Scientist: A tryptophan on a helix stands out at this site, beside a strand bearing valines and acidic residues. The target is a SWIM-type domain-containing protein from a Candidatus Verstraetearchaeota archaeon, possibly just one domain of it.

The target reads: MRDYSENVEVLLKVREELERAGDLKAKVKELERRFGTRIIKGYEAAIEGCVKKYKFMPSGRVVWIVVGKEREYLVYPLTYCHCEDFYLNVVIRGKVEGCYHIFAQMIADILKKYDEVVADDGSFFKFIKEWKKVIV

The starting nanobody, numbered sequentially along its chain, reads: QVKLQESGGGLVQPGESLTLSCAVSVRISDFNSMGWYRQAPGKQREMVASIFRNGNTNYLDSVKGRFTVSRDNTKNTVKLQMNSLKPEDTAIYYCNAAELRGFRASQYWGQGTQVTVSS

Colleague: All the structures and binding outcomes here are predicted, and none is measured. Each candidate is compared with the reference, the best design so far.

Scientist: In the binder's CDR2, Phe52 rests against the target's Met57, Val118, Ala119 and Asp120. In CDR3, Gln107 touches target Val117 and hydrogen-bonds to the Glu116 backbone. Would Phe52Asn + Gln107Lys be a gain or a loss for binding?

Colleague: A large predicted loss, with no reliable placement on the target. Removing the ring or replacing the amide with a charge could each be responsible.

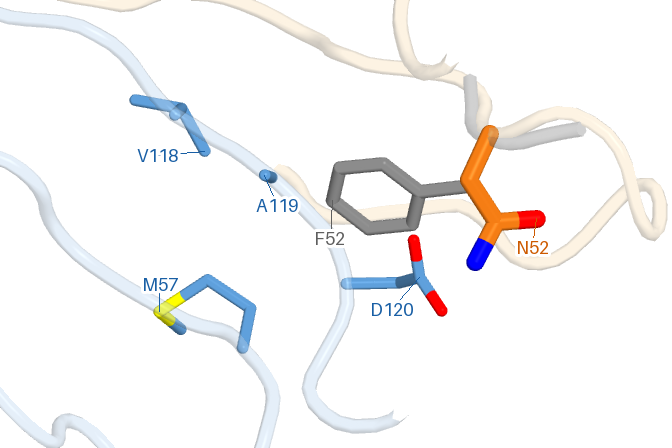
Phe52Asn laid onto the reference pose near Met57 and Val118, with the old side chain gray, the new one orange and target residues blue. Here and below, any dashes link polar atoms that lie close in one sampled model; only those that persist from model to model count as bonds in the text.

Scientist: Binder Ser50, in CDR2, only grazes target Val118. What is the expected outcome of Ser50Thr + Gln107Lys?

Colleague: Probably greatly diminished binding, again without a dependable pose. Lys107 is common to both candidates, which makes it suspect, but it is never tested alone.

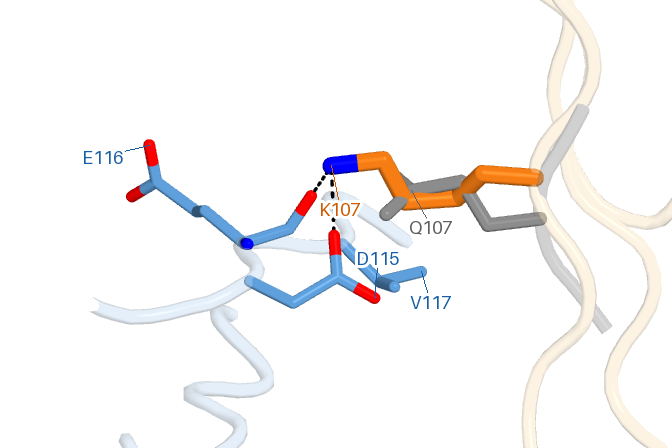
Gln107Lys beside target Asp115, Glu116 and Val117.

Scientist: Leu100, in CDR3, leans on target Tyr54. Is the interaction likely to be reinforced by Leu100Phe?

Colleague: No, likely left as is. The ring keeps Tyr54 and also reaches target Val117, Ala119 and Ser123, yet the extra contact brings no evident benefit.

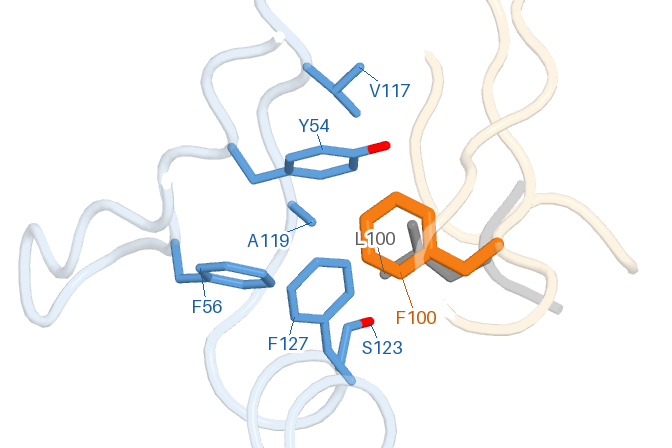
Leu100Phe among target Tyr54, Val117, Ala119 and Ser123.

Scientist: Phe103, in CDR3, lies against the target helix at Glu130, Trp131 and Val134. Hypothetically, would Phe52Leu + Phe103Ala make binding worse or better?

Colleague: Worse, by prediction. Leu52 keeps Ala119 and Asp120 but lets go of Met57 and Val118, while Ala103 loses Val134. Both cover less nonpolar surface, so either may contribute.

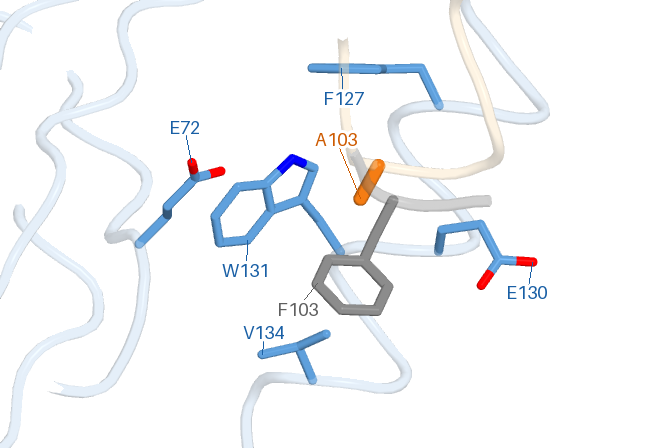
Phe103Ala near target Glu130, Trp131 and Val134.

Scientist: At those same contacts with Val118 and the helix, would Ser50Asn + Phe103Pro be a gain or a loss?

Colleague: A predicted gain, and this becomes the reference. Asn50 still only brushes Val118. Pro103 nestles among target Ile65, Glu72, Phe127, Glu130 and Trp131, and its backbone hydrogen-bonds to Tyr54. Binder Met47 and Leu100 pick up target Val118 and Val117 respectively, while binder Ser33 loses its bond to the Val118 backbone. Proline may hold the loop in a suitable shape, though neither substitution can be credited alone.

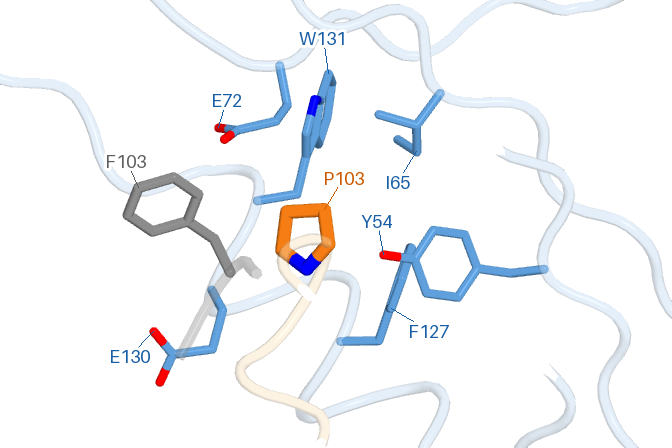
Phe103Pro, with the old binder laid onto the new pose, near target Tyr54, Phe127 and Trp131.

Scientist: Arg104, next along CDR3, lies against target Glu72 and forms a salt bridge with it. What is the expected outcome of Arg104Asn?

Colleague: Probably diminished binding. Asn104 hardly reaches Tyr54 or Glu72, and binder Pro103 slips off Phe127 and Glu130. A short, neutral amide presumably cannot replace the charge pair.

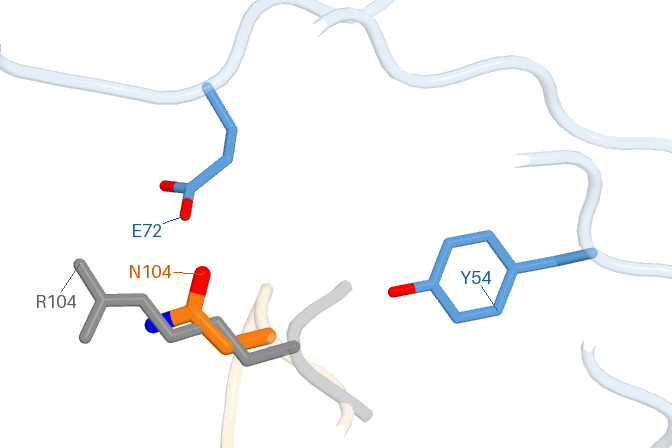
Arg104Asn beside target Tyr54 and Glu72.

Scientist: Is the interaction likely to be reinforced by Arg104Ser, at that same Glu72 contact?

Colleague: No, likely undermined. Serine also makes only glancing contact, and Pro103 loses Ile65 and Phe127. Binder Ser33 regains its backbone bond, as it does with Asn104, apparently without compensating. Arginine's reach and charge may help seat the loop.

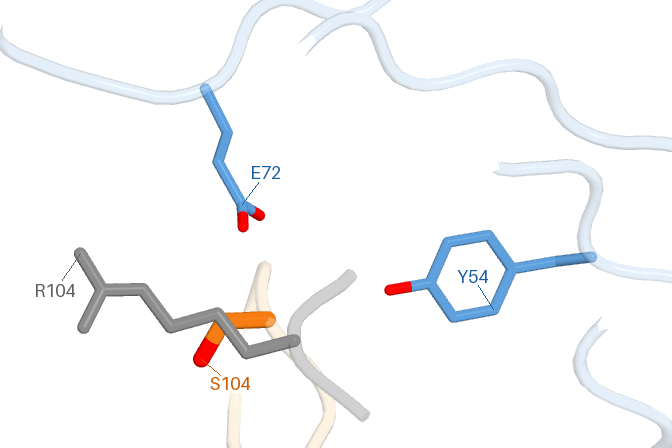
Arg104Ser beside target Tyr54 and Glu72.

Scientist: Binder Phe52 still spans Met57 and Val118 through Asp120. Hypothetically, would Phe52Ile make binding worse or better?

Colleague: Much worse, in the prediction. Ile52 retains only Met57 and Asp120. Binder Asn32 gains hydrogen bonds to target Asp120 and Ser123, but Pro103 loses its bond to Tyr54. Hydrophobicity alone seems insufficient, perhaps because a branched chain cannot cover what a flat ring does.

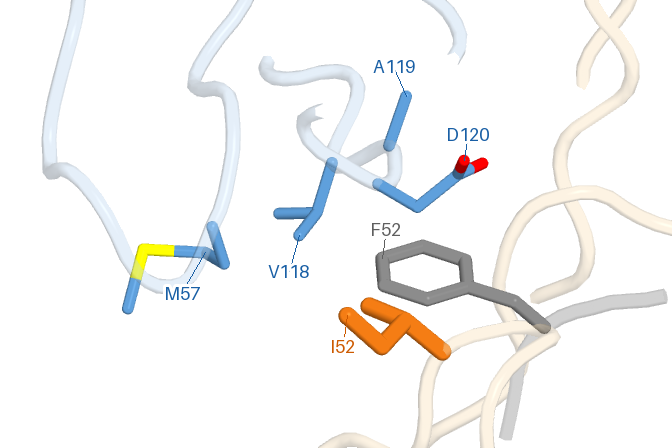
Phe52Ile against target Met57, Val118, Ala119 and Asp120.

Scientist: On that same patch, would Phe52Lys be a gain or a loss?

Colleague: A large predicted loss, leaving no trustworthy pose. Lysine could in principle pair with Asp120, but a flexible, charged chain probably suits the nonpolar neighbors poorly.

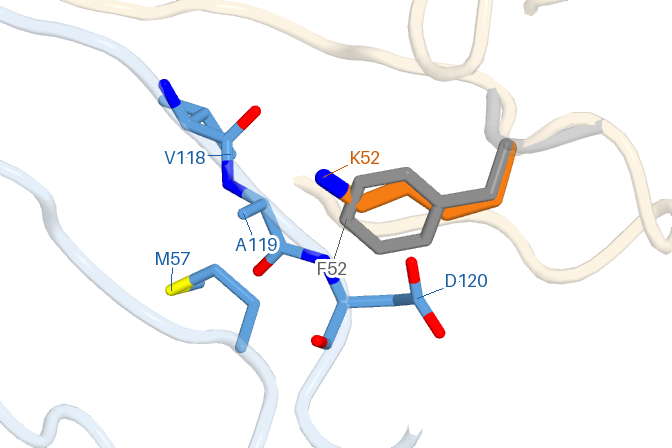
Phe52Lys laid onto the reference pose near target Met57 and Asp120.

Scientist: Binder Gln107 still touches Val117 and bonds to the Glu116 backbone. What is the expected outcome of Gln107Asn?

Colleague: Probably improved binding, so it joins the reference. Asn107 keeps those contacts while also touching and hydrogen-bonding to target Asp115. The binder's framework Tyr37 now bonds to Glu116, although Arg104 no longer lies against Glu72. An amide shorter by one carbon may let the binder sit closer to this acidic strand.

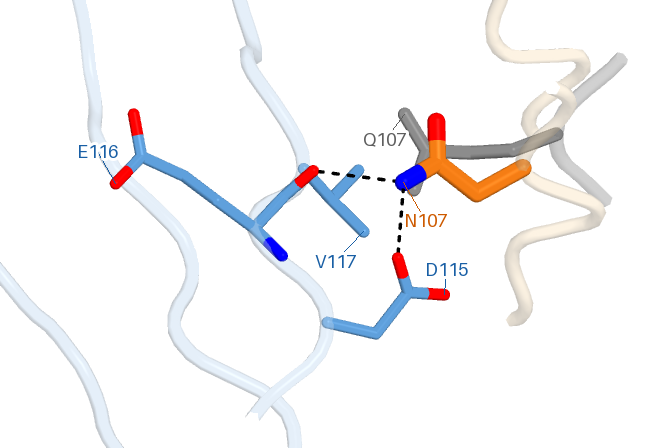
Gln107Asn beside target Asp115, Glu116 and Val117.

Scientist: In CDR3, Gly102 skims target Phe127. Ala105 touches target Tyr54 and Val117, and its backbone bonds to target Lys52. Is the interaction likely to be reinforced by Gly102Val + Ala105Gly?

Colleague: No, likely left as is, so neither is kept. Val102 meets Phe127, Glu130 and Trp131. Gly105 forms backbone bonds to Lys52 and Glu72 but gives up the alanine's packing, and binder Phe52 loses Met57. The gains and losses may cancel.

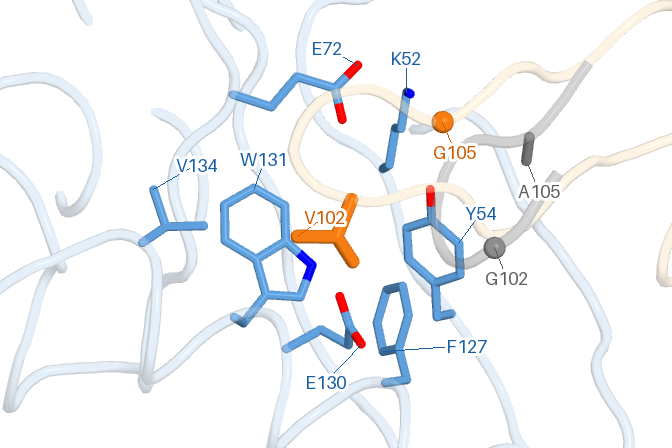
Gly102Val + Ala105Gly near target Lys52, Tyr54, Phe127 and Trp131.

Scientist: In the reference, Phe52 retains its patch from Met57 to Asp120. Hypothetically, would Phe52Val make binding worse or better?

Colleague: Worse, as modelled. Val52 touches only Asp120, and binder Tyr37 and Asn58 lose their packing against target Glu116 and Pro58 respectively. Valine seems too small to bridge the patch. The contacts do not explain why the drop is milder than with isoleucine, though the reference differs.

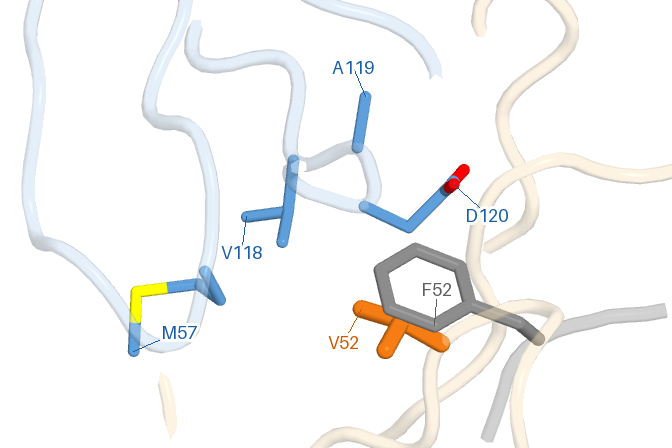
Phe52Val near target Met57, Val118, Ala119 and Asp120.

Scientist: Binder Gly102 has only that faint contact with Phe127. Would Gly102Thr be a gain or a loss?

Colleague: A predicted gain, carried into the reference. Thr102 settles against target Lys126, Phe127 and Glu130. Pro103 leaves Phe127, and its backbone bond switches from Tyr54 to Trp131. Threonine plausibly fills a gap, with a methyl suited to the ring and a hydroxyl tolerated among charges. Valine was paired with another substitution, so the hydroxyl's value remains uncertain.

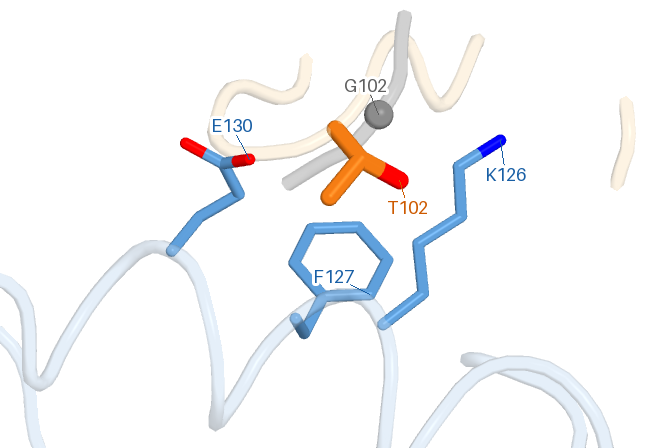
Gly102Thr against target Lys126, Phe127 and Glu130.

Scientist: Ser33, in CDR1, now just brushes target Val118. What is the expected outcome of Ser33Arg?

Colleague: Probably greatly diminished binding, with no convincing placement of the binder. There may be too little room for a long, charged side chain so close to the strand.

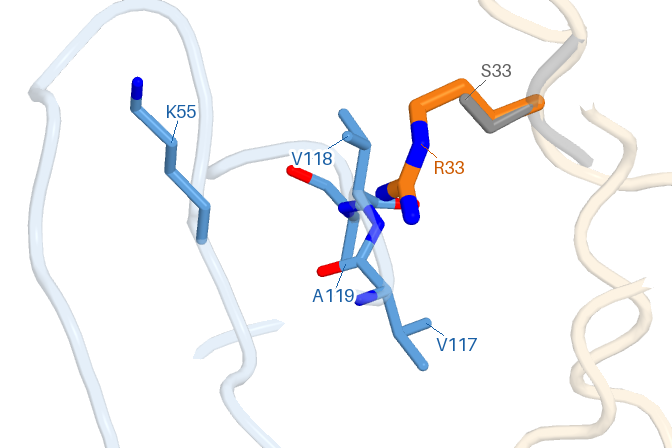
Ser33Arg laid onto the reference pose near target Lys55, Val117 and Val118.

Scientist: Binder Leu100 now sits against Ala119 and Phe127. Is the interaction likely to be reinforced by Leu100Phe in this setting?

Colleague: No, likely left as is, and leucine stays. Phe100 touches the same residues, while binder Thr102 loses Glu130 and Ala105 loses Val117. Either hydrophobic side chain seems adequate here.

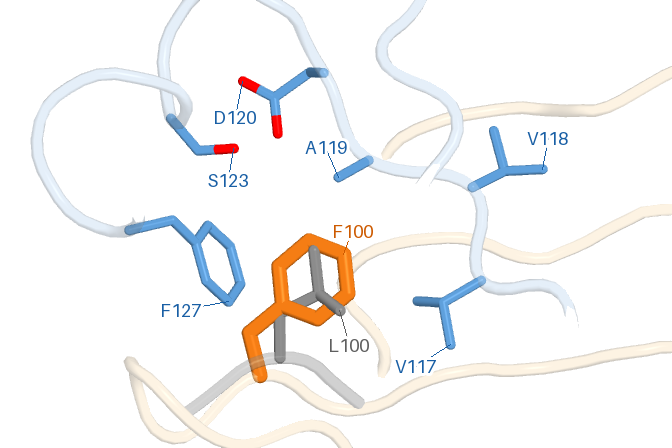
Leu100Phe near target Ala119 and Phe127.

Scientist: Ala98, in CDR3, lightly touches target Val117 and Val118, close to where Ser33 brushes the strand. Hypothetically, would Ser33Arg + Ala98Lys make binding worse or better?

Colleague: Much worse, by prediction, and no credible pose emerges. Arg33 does that alone, so we learn only that Lys98 does not rescue it.

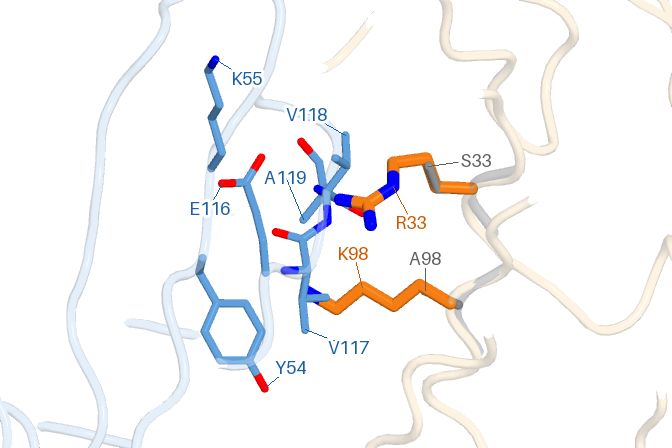
Ser33Arg + Ala98Lys laid onto the reference pose near target Val117 and Val118.

Scientist: Binder Asn50 grazes Val118, while Pro103 touches Glu130 and bonds through its backbone to Trp131. Would Asn50Gln + Pro103Trp be a gain or a loss?

Colleague: A large predicted loss, with the binder's position left uncertain. Tryptophan may crowd the helix or remove proline's hold on the loop, but the longer amide at position 50 could also contribute.

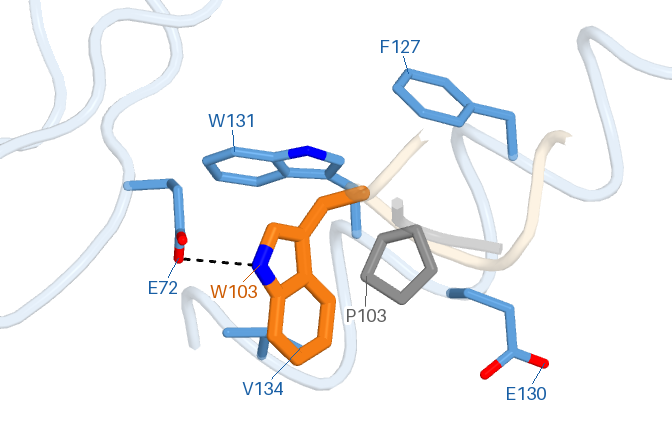
Pro103Trp near target Phe127, Glu130 and Trp131.

Scientist: Phe52 continues to cover Met57, Val118, Ala119 and Asp120. What is the expected outcome of Phe52Gly?

Colleague: Probably greatly diminished binding. Gly52 has no lasting contact with the target. Binder Ser33 bonds to the Val118 backbone again and Arg104 returns to Glu72, but these apparently cannot make up for the missing ring.

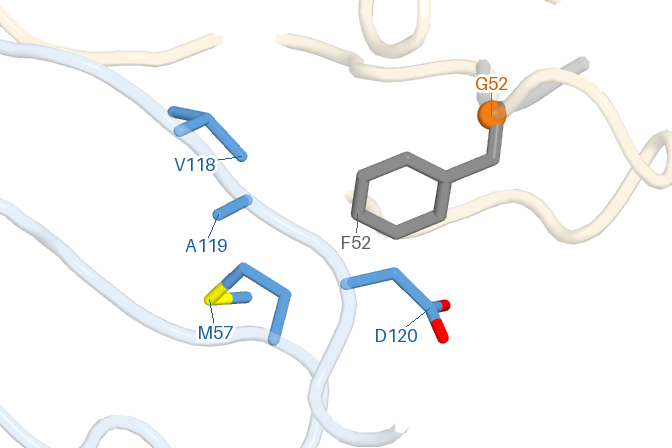
Phe52Gly near target Met57, Val118, Ala119 and Asp120.

Scientist: Which design comes out best overall?

Colleague: The one carrying Ser50Asn + Gly102Thr + Phe103Pro + Gln107Asn. It is predicted to bind far better than the starting nanobody, and its interface is modelled with confidence.

Its sequence is: QVKLQESGGGLVQPGESLTLSCAVSVRISDFNSMGWYRQAPGKQREMVANIFRNGNTNYLDSVKGRFTVSRDNTKNTVKLQMNSLKPEDTAIYYCNAAELRTPRASNYWGQGTQVTVSS

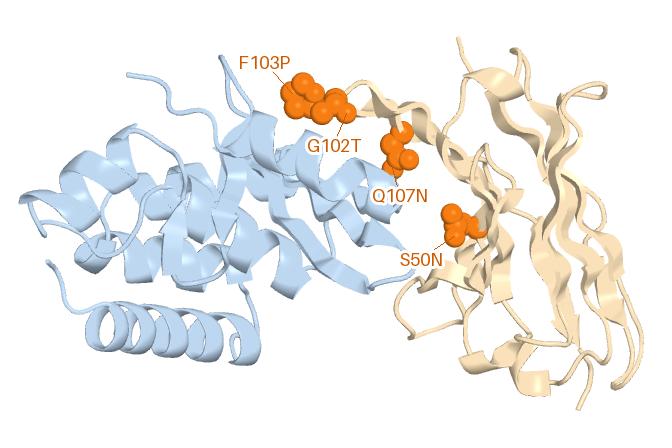
The whole final complex, with the target pale blue, the binder pale orange and side chains that differ from the start as orange spheres.

Scientist: So what does this target want from a binder?

Colleague: The predictions favor phenylalanine at binder position 52, spanning target Met57 and Val118 through Asp120, with binder Asn58 alongside at Met57 and Pro58. Every candidate replacing that ring fares worse, although no other aromatic is tried.

At the target's acidic strand, they favor neutral hydrogen-bonding groups. Binder Asn107 engages Asp115 and the Glu116 backbone, supported by framework Tyr37 at Glu116 and Trp109 at Asp115.

Against the helix, they favor compact residues: Thr102 at Lys126, Phe127 and Glu130, and Pro103 at Glu130 and Trp131, remembering that proline arrives together with Asn50. Position 100 accepts leucine or phenylalanine. Arg104 is preferred to asparagine or serine, though its salt bridge is not among the final design's main contacts.

They disfavor aliphatic, charged or absent side chains at position 52, and arginine at 33. Lysine at 98 or 107, threonine or glutamine at 50 and tryptophan at 103 call for caution, but appear only in paired substitutions. Despite the strand's acidic residues, every candidate adding a positive charge near it is predicted to bind far worse.